The target is a translation initiation inhibitor from Pseudomonadota, and the binder is an antibody Fv directed at a patch of its surface loops.

Target sequence: MADTIPVDLPQLAQPFSWATRAAGLMFTGHGPVDASGAIAGDTMTEQARITLDNLAKAVAAAGATMDDVAQVLVYLSDVKAMPDFDAEYRRHFRAPYPNRTCVGVQGFAHPAMRVELVAYVALPAERA

Starting design: VH: QVQLQESGPGLVKPSETLSLTCTVSGFKVSKQDWHWVRQAPGKGLEWLGVIIMFGEKGYNTPFTSRLTISVDTSKNQFSLKLSSVTAADTAVYYCARGADLRFDHWGQGTLVTVSS VL: EIVLTQSPDFQSVTPKEKVTITCRASQSIDSKLHWYQQKPDQSPKLLIKHASKLESGIPSRFSGSGSGTDFTLTINSLEAEDAATYYCQQGEGGTFTFGQGTKLEIK

The predicted pose of the binder on its target:
Amino acid sequence: MADTIPVDLPQLAQPFSWATRAAGLMFTGHGPVDASGAIAGDTMTEQARITLDNLAKAVAAAGATMDDVAQVLVYLSDVKAMPDFDAEYRRHFRAPYPNRTCVGVQGFAHPAMRVELVAYVALPAERA
Amino acid sequence: QVQLQESGPGLVKPSETLSLTCTVSGFKVSKQDWHWVRQAPGKGLEWLGVIIMFGEKGYNTPFTSRLTISVDTSKNQFSLKLSSVTAADTAVYYCARGADLRFDHWGQGTLVTVSS
Amino acid sequence: EIVLTQSPDFQSVTPKEKVTITCRASQSIDSKLHWYQQKPDQSPKLLIKHASKLESGIPSRFSGSGSGTDFTLTINSLEAEDAATYYCQQGEGGTFTFGQGTKLEIK
């Protein structure tokens, strides 16, 4: 069974958990949600920073580091903004980088969003 | 700086529709969750429902057949319609901003009386 | 549905006394309980978030404690302006409930 991982991010009214764990992996997804729970950031650069900071917070809550991220699925509203996303991405990851796919999408659940991502994290020694 | 203000008729006839609007200033209505809460005279607070920034709506179970909450982003407003009202719907109605599953800003409240 | 039950319903109090109000949840909500103050003819005002965290601008005489199902709001040295009705609230699973309220009056 998948267990939830508590993350110090604001609870939203929609039916999801920020992070779960199962089979030695962490499953987590993030967008540009600030500490009040609002969609924040007017540019790809701002939204990428918020989103990646949220991911880092969730990864740390699991007792892991960004070096433990195995795969990132990146969704952008405009693939032409990928260089702006990658500039922030390089601030959060170092070589050897996780596996990654980055695609453009027609839209997100909120029209102000420019980025959303899913990450899978290899958890250290599963049992206490 | 975030301010909420309820507006609408203070008197509604039984069987008709109660309609209220909350005007939001200092914050874009599209960027957060918005709630309606009411309080019958001398009674406690009762949550009615929410419109979530992602467009989904949640209504308290007794009101699911009568309640509609909507947003007008162009006017920075959200609204409440409660159909088929009775005297039991007489209350002060509050709009509120949702954050982290609690209410961090409230309107001043508006009394709606249901009476013939 | 998570039911919140407050105690007492009403309390007549003297200034400078310590006042304790309790809230019991019908199931565990961890520390996800919030407290509001409502003065006569005013809208509610957030006092305490996450059981024990004081909201900005709220006097330090207010404190909160508890986790799981049992929660307490404390006013350490009551002032006349604290005469109000107090409510606990939770929003687990996107469904929001309030306690029935506790009214404090000054003797």
């Amino acid at each position: 069974m998948a267990d939830t991982i508590p993350v110090d991010l604001p609870q939203l009214a929609q039916p999801f958990s920020w992070a779960t764990r199962a089979a030695g992996l962490m499953f987590t997804g993030h967008g540009p949600v600030d500490a009040s729970g609002a969609i924040a950031g007017d540019t790809m650069t701002e939204q990428a920073r918020i989103t990646l900071d949220n991911l880092a917070k969730a990864v740390a809550a699991a007792g892991a580091t960004m070096d433990d991220v195995a795969q990132v699925l990146v969704y952008l509203s405009d693939v032409k903004a990928m260089p702006d996303f990658d500039a922030e991405y390089r601030r959060h990851f170092r070589a050897p980088y996780p596996n990654r796919t980055c695609v453009g999408v027609q839209g997100f659940a909120h029209p102000a969003m420019r980025v959303e991502l899913v990450a899978y994290v290899a958890l250290p020694a599963e049992r206490a | 700086q975030v301010q909420l203000q309820e507006s609408g008729p203070g008197l509604v006839k039984p069987s008709e529709t109660l309609s209220l609007t909350c005007t939001v200033s200092g914050f874009k209505v599209s960027k957060q969750d918005w709630h309606w809460v009411r309080q019958a005279p001398g009674k406690g607070l009762e949550w009615l429902g929410v419109i979530i920034m992602f467009g989904e709506k949640g209504y308290n179970t007794p009101f699911t057949s009568r309640l509609t909450i909507s947003v007008d982003t162009s006017k920075n407003q959200f609204s409440l319609k409660l159909s088929s009202v009775t005297a039991a719907d007489t209350a002060v109605y509050y709009c509120a901003r949702g954050a982290d599953l609690r209410f961090d800003h409230w309107g001043q409240g508006t009394l709606v009386t249901v009476s013939s | 549905e998570i039911v919140l039950t407050q105690s007492p319903d009403f309390q007549s109090v003297t200034p400078k006394e310590k006042v304790t109000i309790t809230c019991r949840a019908s199931q565990s909500i961890d520390s996800k309980l919030h407290w509001y103050q409502q003065k006569p003819d005013q809208s509610p005002k957030l006092l305490i978030k996450h059981a024990s965290k004081l909201e900005s601008g709220i006097p330090s005489r207010f404190s909160g404690s508890g986790s799981g199902t049992d929660f307490t709001l404390t006013i350490n040295s009551l002032e006349a302006e604290d005469a109000a009705t107090y409510y606990c609230q939770q929003g687990e699973g996107g469904t929001f409930t309030f306690g029935q309220g506790t009214k404090l009056e000054i003797k």

The site spans three stretches of the target: Asp8 to Gln14, Ser36 to Asp42, and Ala109 to Ala112. Binder residues are labelled heavy or light and numbered sequentially along each chain. All structures and outcomes here come from computation, not from experiment. Each trial mutates the best design so far, called the reference, and is compared with it.

## Trial 1: heavy Lys31Arg

Heavy Lys31, in CDR-H1, rests against target Ile39. Per the model, Lys31Arg probably enhances recognition of the target greatly, and the variant becomes the reference. The arginine hydrogen-bonds to the target's Ile39 backbone through both main chain and side chain, lies against Ile39 and Ala112, and forms a salt bridge with Asp42. Its long side chain and guanidinium group likely let it combine these interactions.

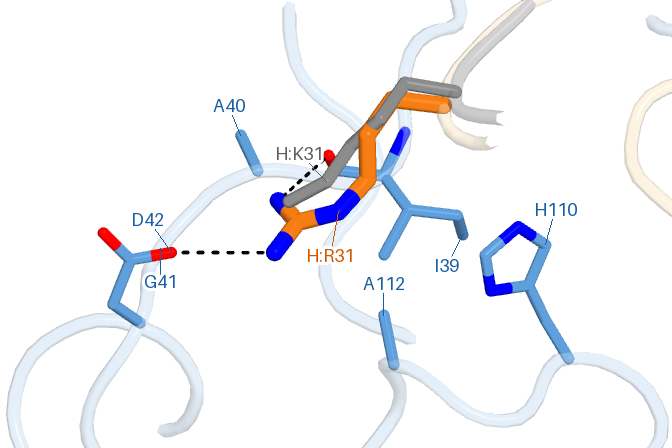
Heavy Lys31Arg is shown with the old side chain gray, the new one orange, and target residues including Ile39, Asp42 and Ala112 blue. Throughout, dashed lines are the polar contacts of just the one model drawn; the description keeps to bonds found in a majority of the models.

## Trial 2: heavy Phe54Arg

Heavy Phe54, in CDR-H2, sits against target Gln14, Ala109 and His110. For the binder carrying Phe54Arg, predicted association is strongly disfavored relative to the reference. No reliable binding arrangement emerges. A plausible reason is that a flexible, charged side chain substitutes poorly for a flat, nonpolar ring.

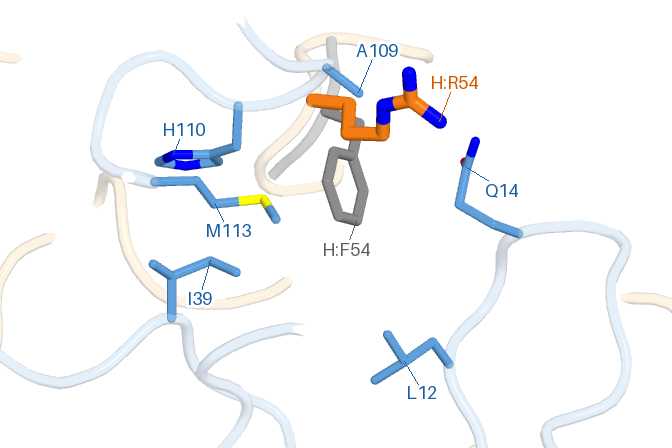
Heavy Phe54Arg is overlaid on the reference pose near target Gln14, Ala109 and His110.

## Trial 3: heavy Arg97Asn

Heavy Arg97, in CDR-H3, only grazes target Ser36. The predicted effect of Arg97Asn on binding, judged against the reference, is a reduction. The asparagine makes no consistent target contact, and heavy Asp100 loses its packing against target Pro10. However, heavy Leu101 gains contact with target Leu12, and light Glu92 hydrogen-bonds to target Gln11, so the contacts do not clearly explain the result.

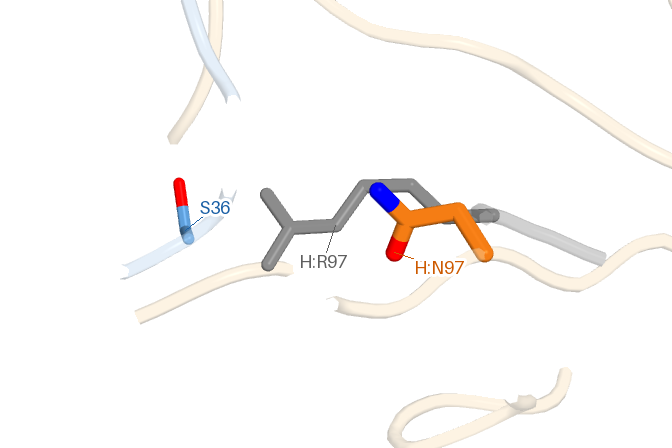
Heavy Arg97Asn is shown with target Ser36.

## Trial 4: heavy Met53Leu, light Gly93Asp

Heavy Met53, in CDR-H2, lies against target Ile39 and His110, with a backbone hydrogen bond to the latter. Light Gly93, in CDR-L3, has no regular target partner. Per the model, these mutations probably impair recognition severely. The variant cannot be placed with confidence. Branched leucine may fit less well than flexible methionine, or aspartate may strain a loop that suits glycine.

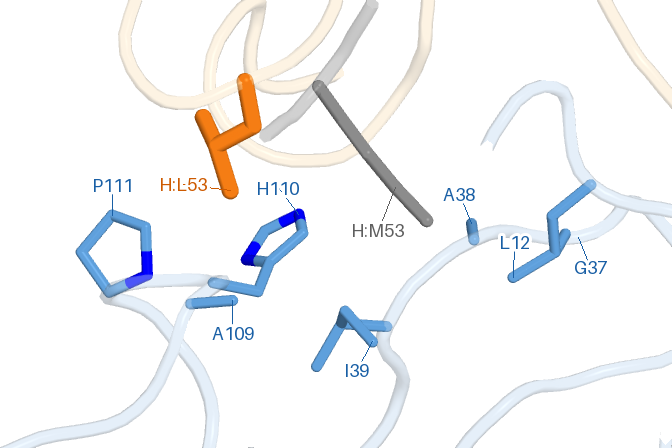
Heavy Met53Leu is shown among target Leu12, Ile39 and His110.

## Trial 5: heavy Met53Tyr, heavy Asp100Ser

Heavy Met53 spans target Ile39 and His110, while heavy Asp100, in CDR-H3, touches target Pro10 and hydrogen-bonds to the Gln11 backbone. With tyrosine and serine in their places, predicted association is strongly disfavored. The position of the binder becomes uncertain. Added bulk at heavy 53 or shorter reach at heavy 100 could be responsible.

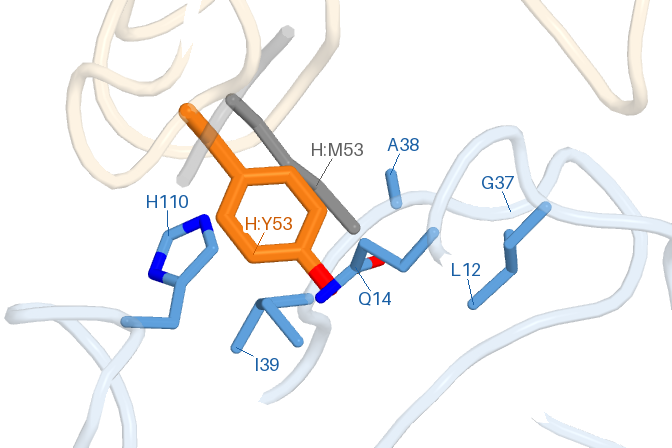
Heavy Met53Tyr appears beside target Gly37, Ile39 and His110.

## Trial 6: heavy Phe54Trp, heavy Ala99Leu

Heavy Phe54 contacts target Gln14, Ala109 and His110, and heavy Ala99, in CDR-H3, brushes target Ser36. The computed effect of enlarging both is a large reduction in binding. The model settles on no dependable complex. Crowding is a reasonable guess, although it cannot be assigned to either position.

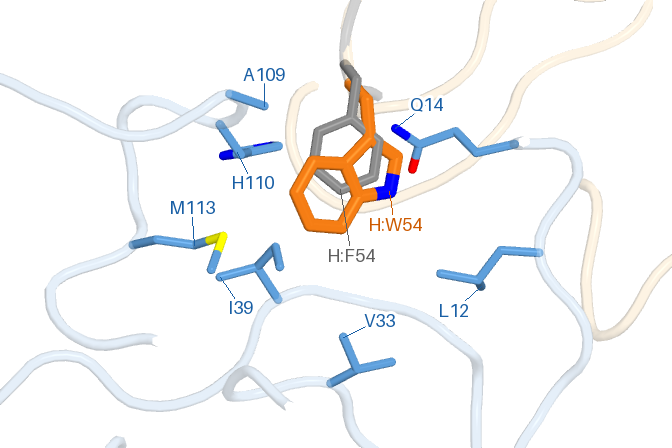
Heavy Phe54Trp is shown with target Gln14, Ala109 and His110.

## Trial 7: heavy Phe54His, heavy Leu101Ile

Histidine replaces the heavy Phe54 ring beside target Gln14, Ala109 and His110. Isoleucine replaces heavy Leu101, a CDR-H3 residue resting on target Gln11 and Ala13. Per the model, the pair probably impairs recognition greatly, and no trustworthy contacts emerge. Size changes little, so the polarity of histidine or the earlier branching of isoleucine may matter.

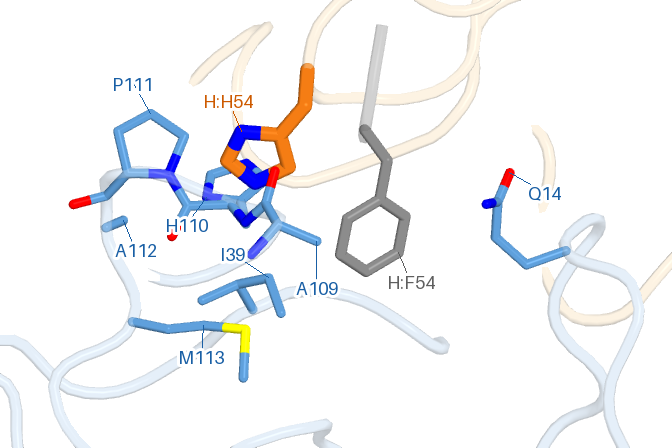
Heavy Phe54His is overlaid on the reference pose near target Gln14, Ala109 and His110.

## Trial 8: heavy Ile52Thr

Heavy Ile52, in CDR-H2, leans on target Gln14. For the binder carrying Ile52Thr, predicted association is favored over the reference, and the mutation is carried forward. Threonine only skims target Ala13 and Gln14, but heavy Glu56 gains a hydrogen bond to that glutamine. The smaller, more polar side chain may give the target's amide room to meet this partner.

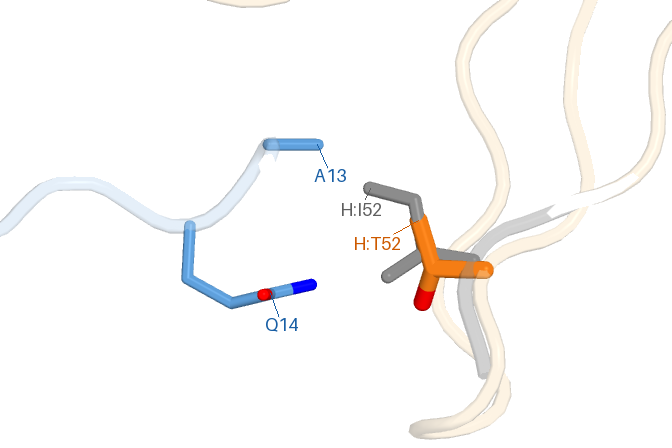
Heavy Ile52Thr appears beside target Ala13 and Gln14.

## Trial 9: heavy Ala99His, heavy Leu101Tyr

In the new reference, heavy Ala99 sits against target Ser36, and heavy Leu101 against target Gln11, Leu12 and Ala13. The predicted effect of histidine and tyrosine here is a large reduction in binding. No convincing complex is obtained. Both mutations put rings where smaller side chains already meet the target, so CDR-H3 may no longer fit.

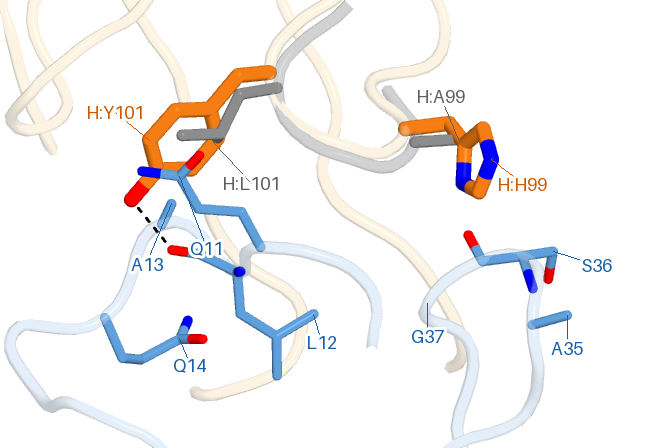
Heavy Leu101Tyr and Ala99His are shown with target Gln11, Leu12, Ala13 and Ser36.

## Trial 10: heavy Gln32Tyr, heavy Glu56Ser

Heavy Gln32, in CDR-H1, hydrogen-bonds to the target's Ser36 backbone and touches Ala38. Heavy Glu56, in CDR-H2, bonds to target Gln14. Per the model, the two mutations probably impair recognition severely.

Tyrosine still engages target Ser36 and Ala38, serine still bonds to target Gln14, and heavy Thr52 gains contacts with target Ala13 and Gln14. However, heavy Phe27 loses target Ala38, and heavy Arg31 loses its main-chain bond to target Ile39. Disturbance of CDR-H1 may therefore outweigh the gains.

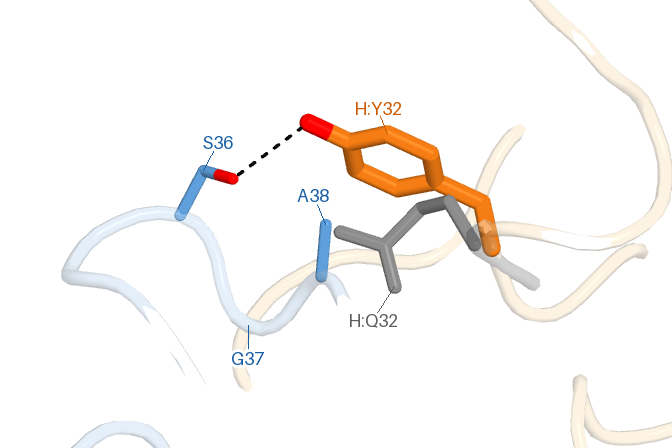
Heavy Gln32Tyr is shown with target Ser36, Gly37 and Ala38.

## Trial 11: light Glu92Asp, light Gly94Leu

In CDR-L3, light Glu92 grazes target Gln11, and light Gly94 grazes target Ala13. With aspartate and leucine in their places, predicted association is favored over the reference, and both are kept. Aspartate has no lasting target contact and leucine only brushes target Ala13, but light Lys32, in CDR-L1, gains a hydrogen bond to target Gln11. The benefit may be indirect, and neither mutation can be credited alone.

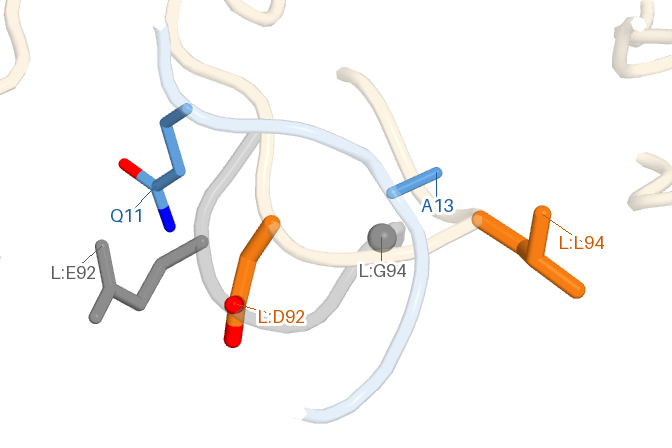
Light Gly94Leu and Glu92Asp appear with target Gln11 and Ala13.

## Trial 12: heavy Arg31Gln

Heavy Arg31 bonds to the target's Ile39 backbone, lies against Ile39 and Ala112, and pairs with Asp42. The modelled effect of Arg31Gln on binding is a reduction. Glutamine keeps the hydrogen bonds to the backbone but loses the packing and the salt bridge, suggesting that those bonds supply only part of arginine's advantage.

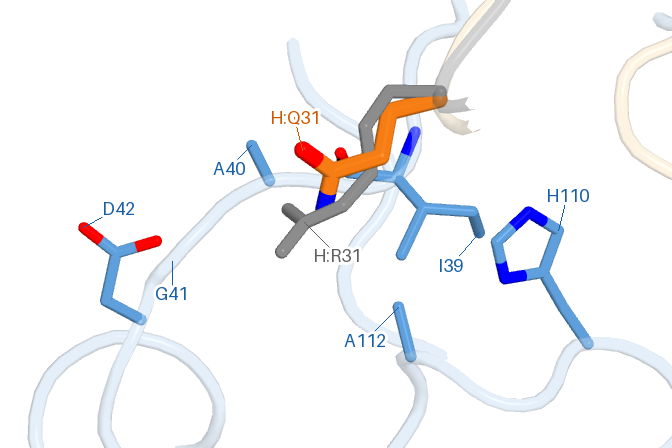
Heavy Arg31Gln is shown with target Ile39, Asp42 and Ala112.

## Trial 13: heavy Arg31Lys, light Leu94Val

Heavy Arg31 engages target Ile39, Asp42 and Ala112, whereas light Leu94 just reaches target Ala13. Per the model, substituting lysine and valine probably impairs recognition. Lysine keeps only the salt bridge, heavy Gln32 loses a hydrogen bond to target Ser36, and valine touches as lightly as leucine did. Charge alone seems insufficient at heavy 31, consistent with trial 1, although valine may contribute to the loss.

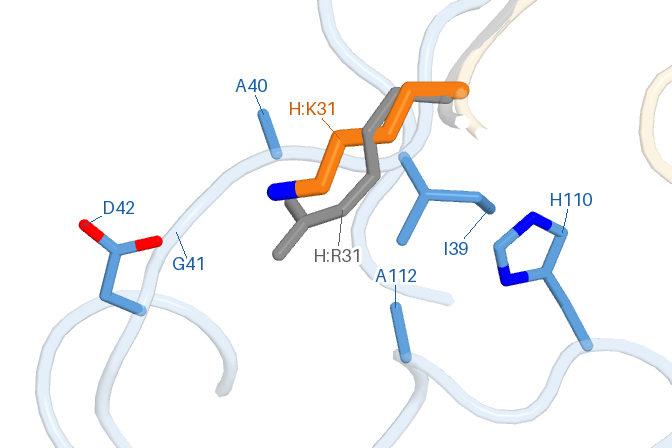
Heavy Arg31Lys appears beside target Ile39, Asp42 and Ala112.

## Trial 14: heavy Glu56Leu, heavy Asp100Thr

Heavy Glu56 hydrogen-bonds to target Gln14, and heavy Asp100 meets target Pro10 and the Gln11 backbone. For the binder carrying leucine and threonine here, predicted association is strongly disfavored. Its placement is unresolved. Removing the carboxylates plausibly costs their hydrogen bonds, but the separate effects are unknown.

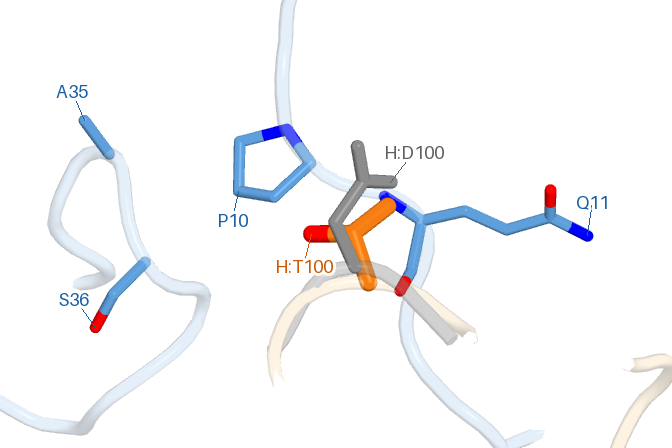
Heavy Asp100Thr is overlaid on the reference pose near target Pro10 and Gln11.

## Trial 15: heavy Arg31Val, heavy Met53Tyr

Heavy Arg31 contacts target Ile39, Asp42 and Ala112, while heavy Met53 rests on target Ile39 and His110. The predicted effect of these mutations on binding is a large reduction.

Valine keeps the main-chain bond and packing with target Ile39 but none of arginine's other interactions. Tyrosine preserves methionine's packing and adds hydrogen bonds involving target Gly37 and His110, while light Lys32 loses its bond to target Gln11. Losing arginine likely matters, though tyrosine, also present in trial 5, may share the cost.

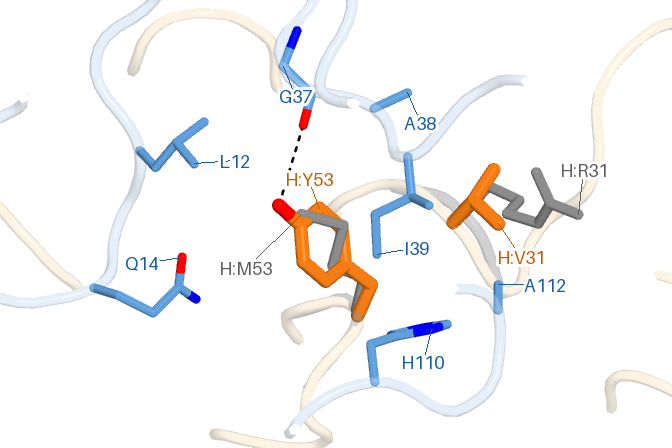
Heavy Arg31Val and Met53Tyr are shown with target Gly37, Ile39, His110 and Ala112.

## Trial 16: heavy Arg31Pro, heavy Asp33Gly

Heavy Arg31 holds target Ile39, Asp42 and Ala112, and heavy Asp33, also in CDR-H1, lightly touches target Ala13. Per the model, proline and glycine here probably impair recognition greatly. No well-defined complex results. Proline restricts a backbone and glycine loosens it, so the loop may change shape as well as lose arginine's contacts.

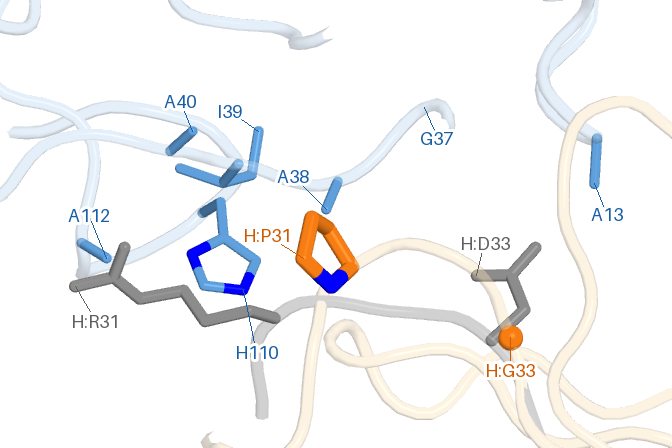
Heavy Arg31Pro and Asp33Gly are overlaid on the reference pose near target Ala13, Ile39 and Ala112.

## The resulting design

The best design overall comes from trial 11 and carries heavy Lys31Arg and Ile52Thr with light Glu92Asp and Gly94Leu. Its predicted binding is far better than that of the starting design, and its interface is modelled with confidence.

Final design: VH: QVQLQESGPGLVKPSETLSLTCTVSGFKVSRQDWHWVRQAPGKGLEWLGVITMFGEKGYNTPFTSRLTISVDTSKNQFSLKLSSVTAADTAVYYCARGADLRFDHWGQGTLVTVSS VL: EIVLTQSPDFQSVTPKEKVTITCRASQSIDSKLHWYQQKPDQSPKLLIKHASKLESGIPSRFSGSGSGTDFTLTINSLEAEDAATYYCQQGDGLTFTFGQGTKLEIK

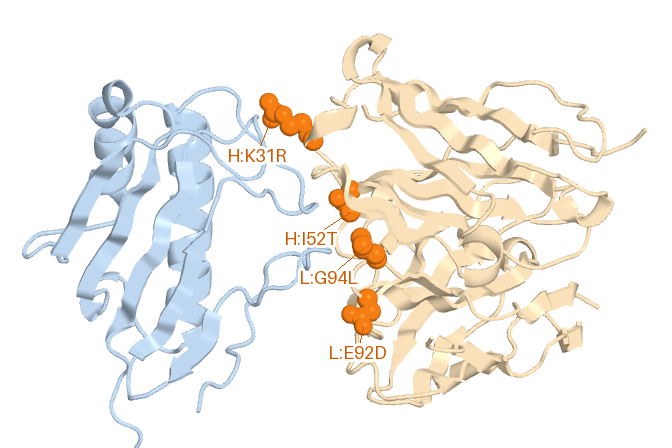
The whole final complex is shown with the target pale blue, the binder pale orange, and side chains that differ from the start as orange spheres.

## What this target wants

The predictions most clearly favor arginine at heavy 31, which combines bonds to the target's Ile39 backbone, packing against Ile39 and Ala112, and a salt bridge to Asp42. Lysine and glutamine each supply only part of this. At heavy 54, they favor phenylalanine over arginine against target Gln14, Ala109 and His110. At heavy 52, small, polar threonine is preferred to isoleucine, apparently helping heavy Glu56 bond to target Gln14. Light Asp92 and Leu94 are favored as a pair, perhaps by helping light Lys32 reach target Gln11.

The favored interface also keeps polar heavy Gln32 and small heavy Ala99 at target Ser36, flexible heavy Met53 at target Ile39 and His110, and acidic heavy Asp100 with nonpolar heavy Leu101 along target Pro10 to Ala13. These positions, like heavy 56, change only in paired mutations, so their individual requirements are less certain.

The predictions argue against replacing heavy Arg31 or Phe54, adding bulk at heavy 99 and 101 together, or removing the acidic groups at heavy 56 and 100 together. They also favor keeping heavy Arg97, even though it scarcely meets the target.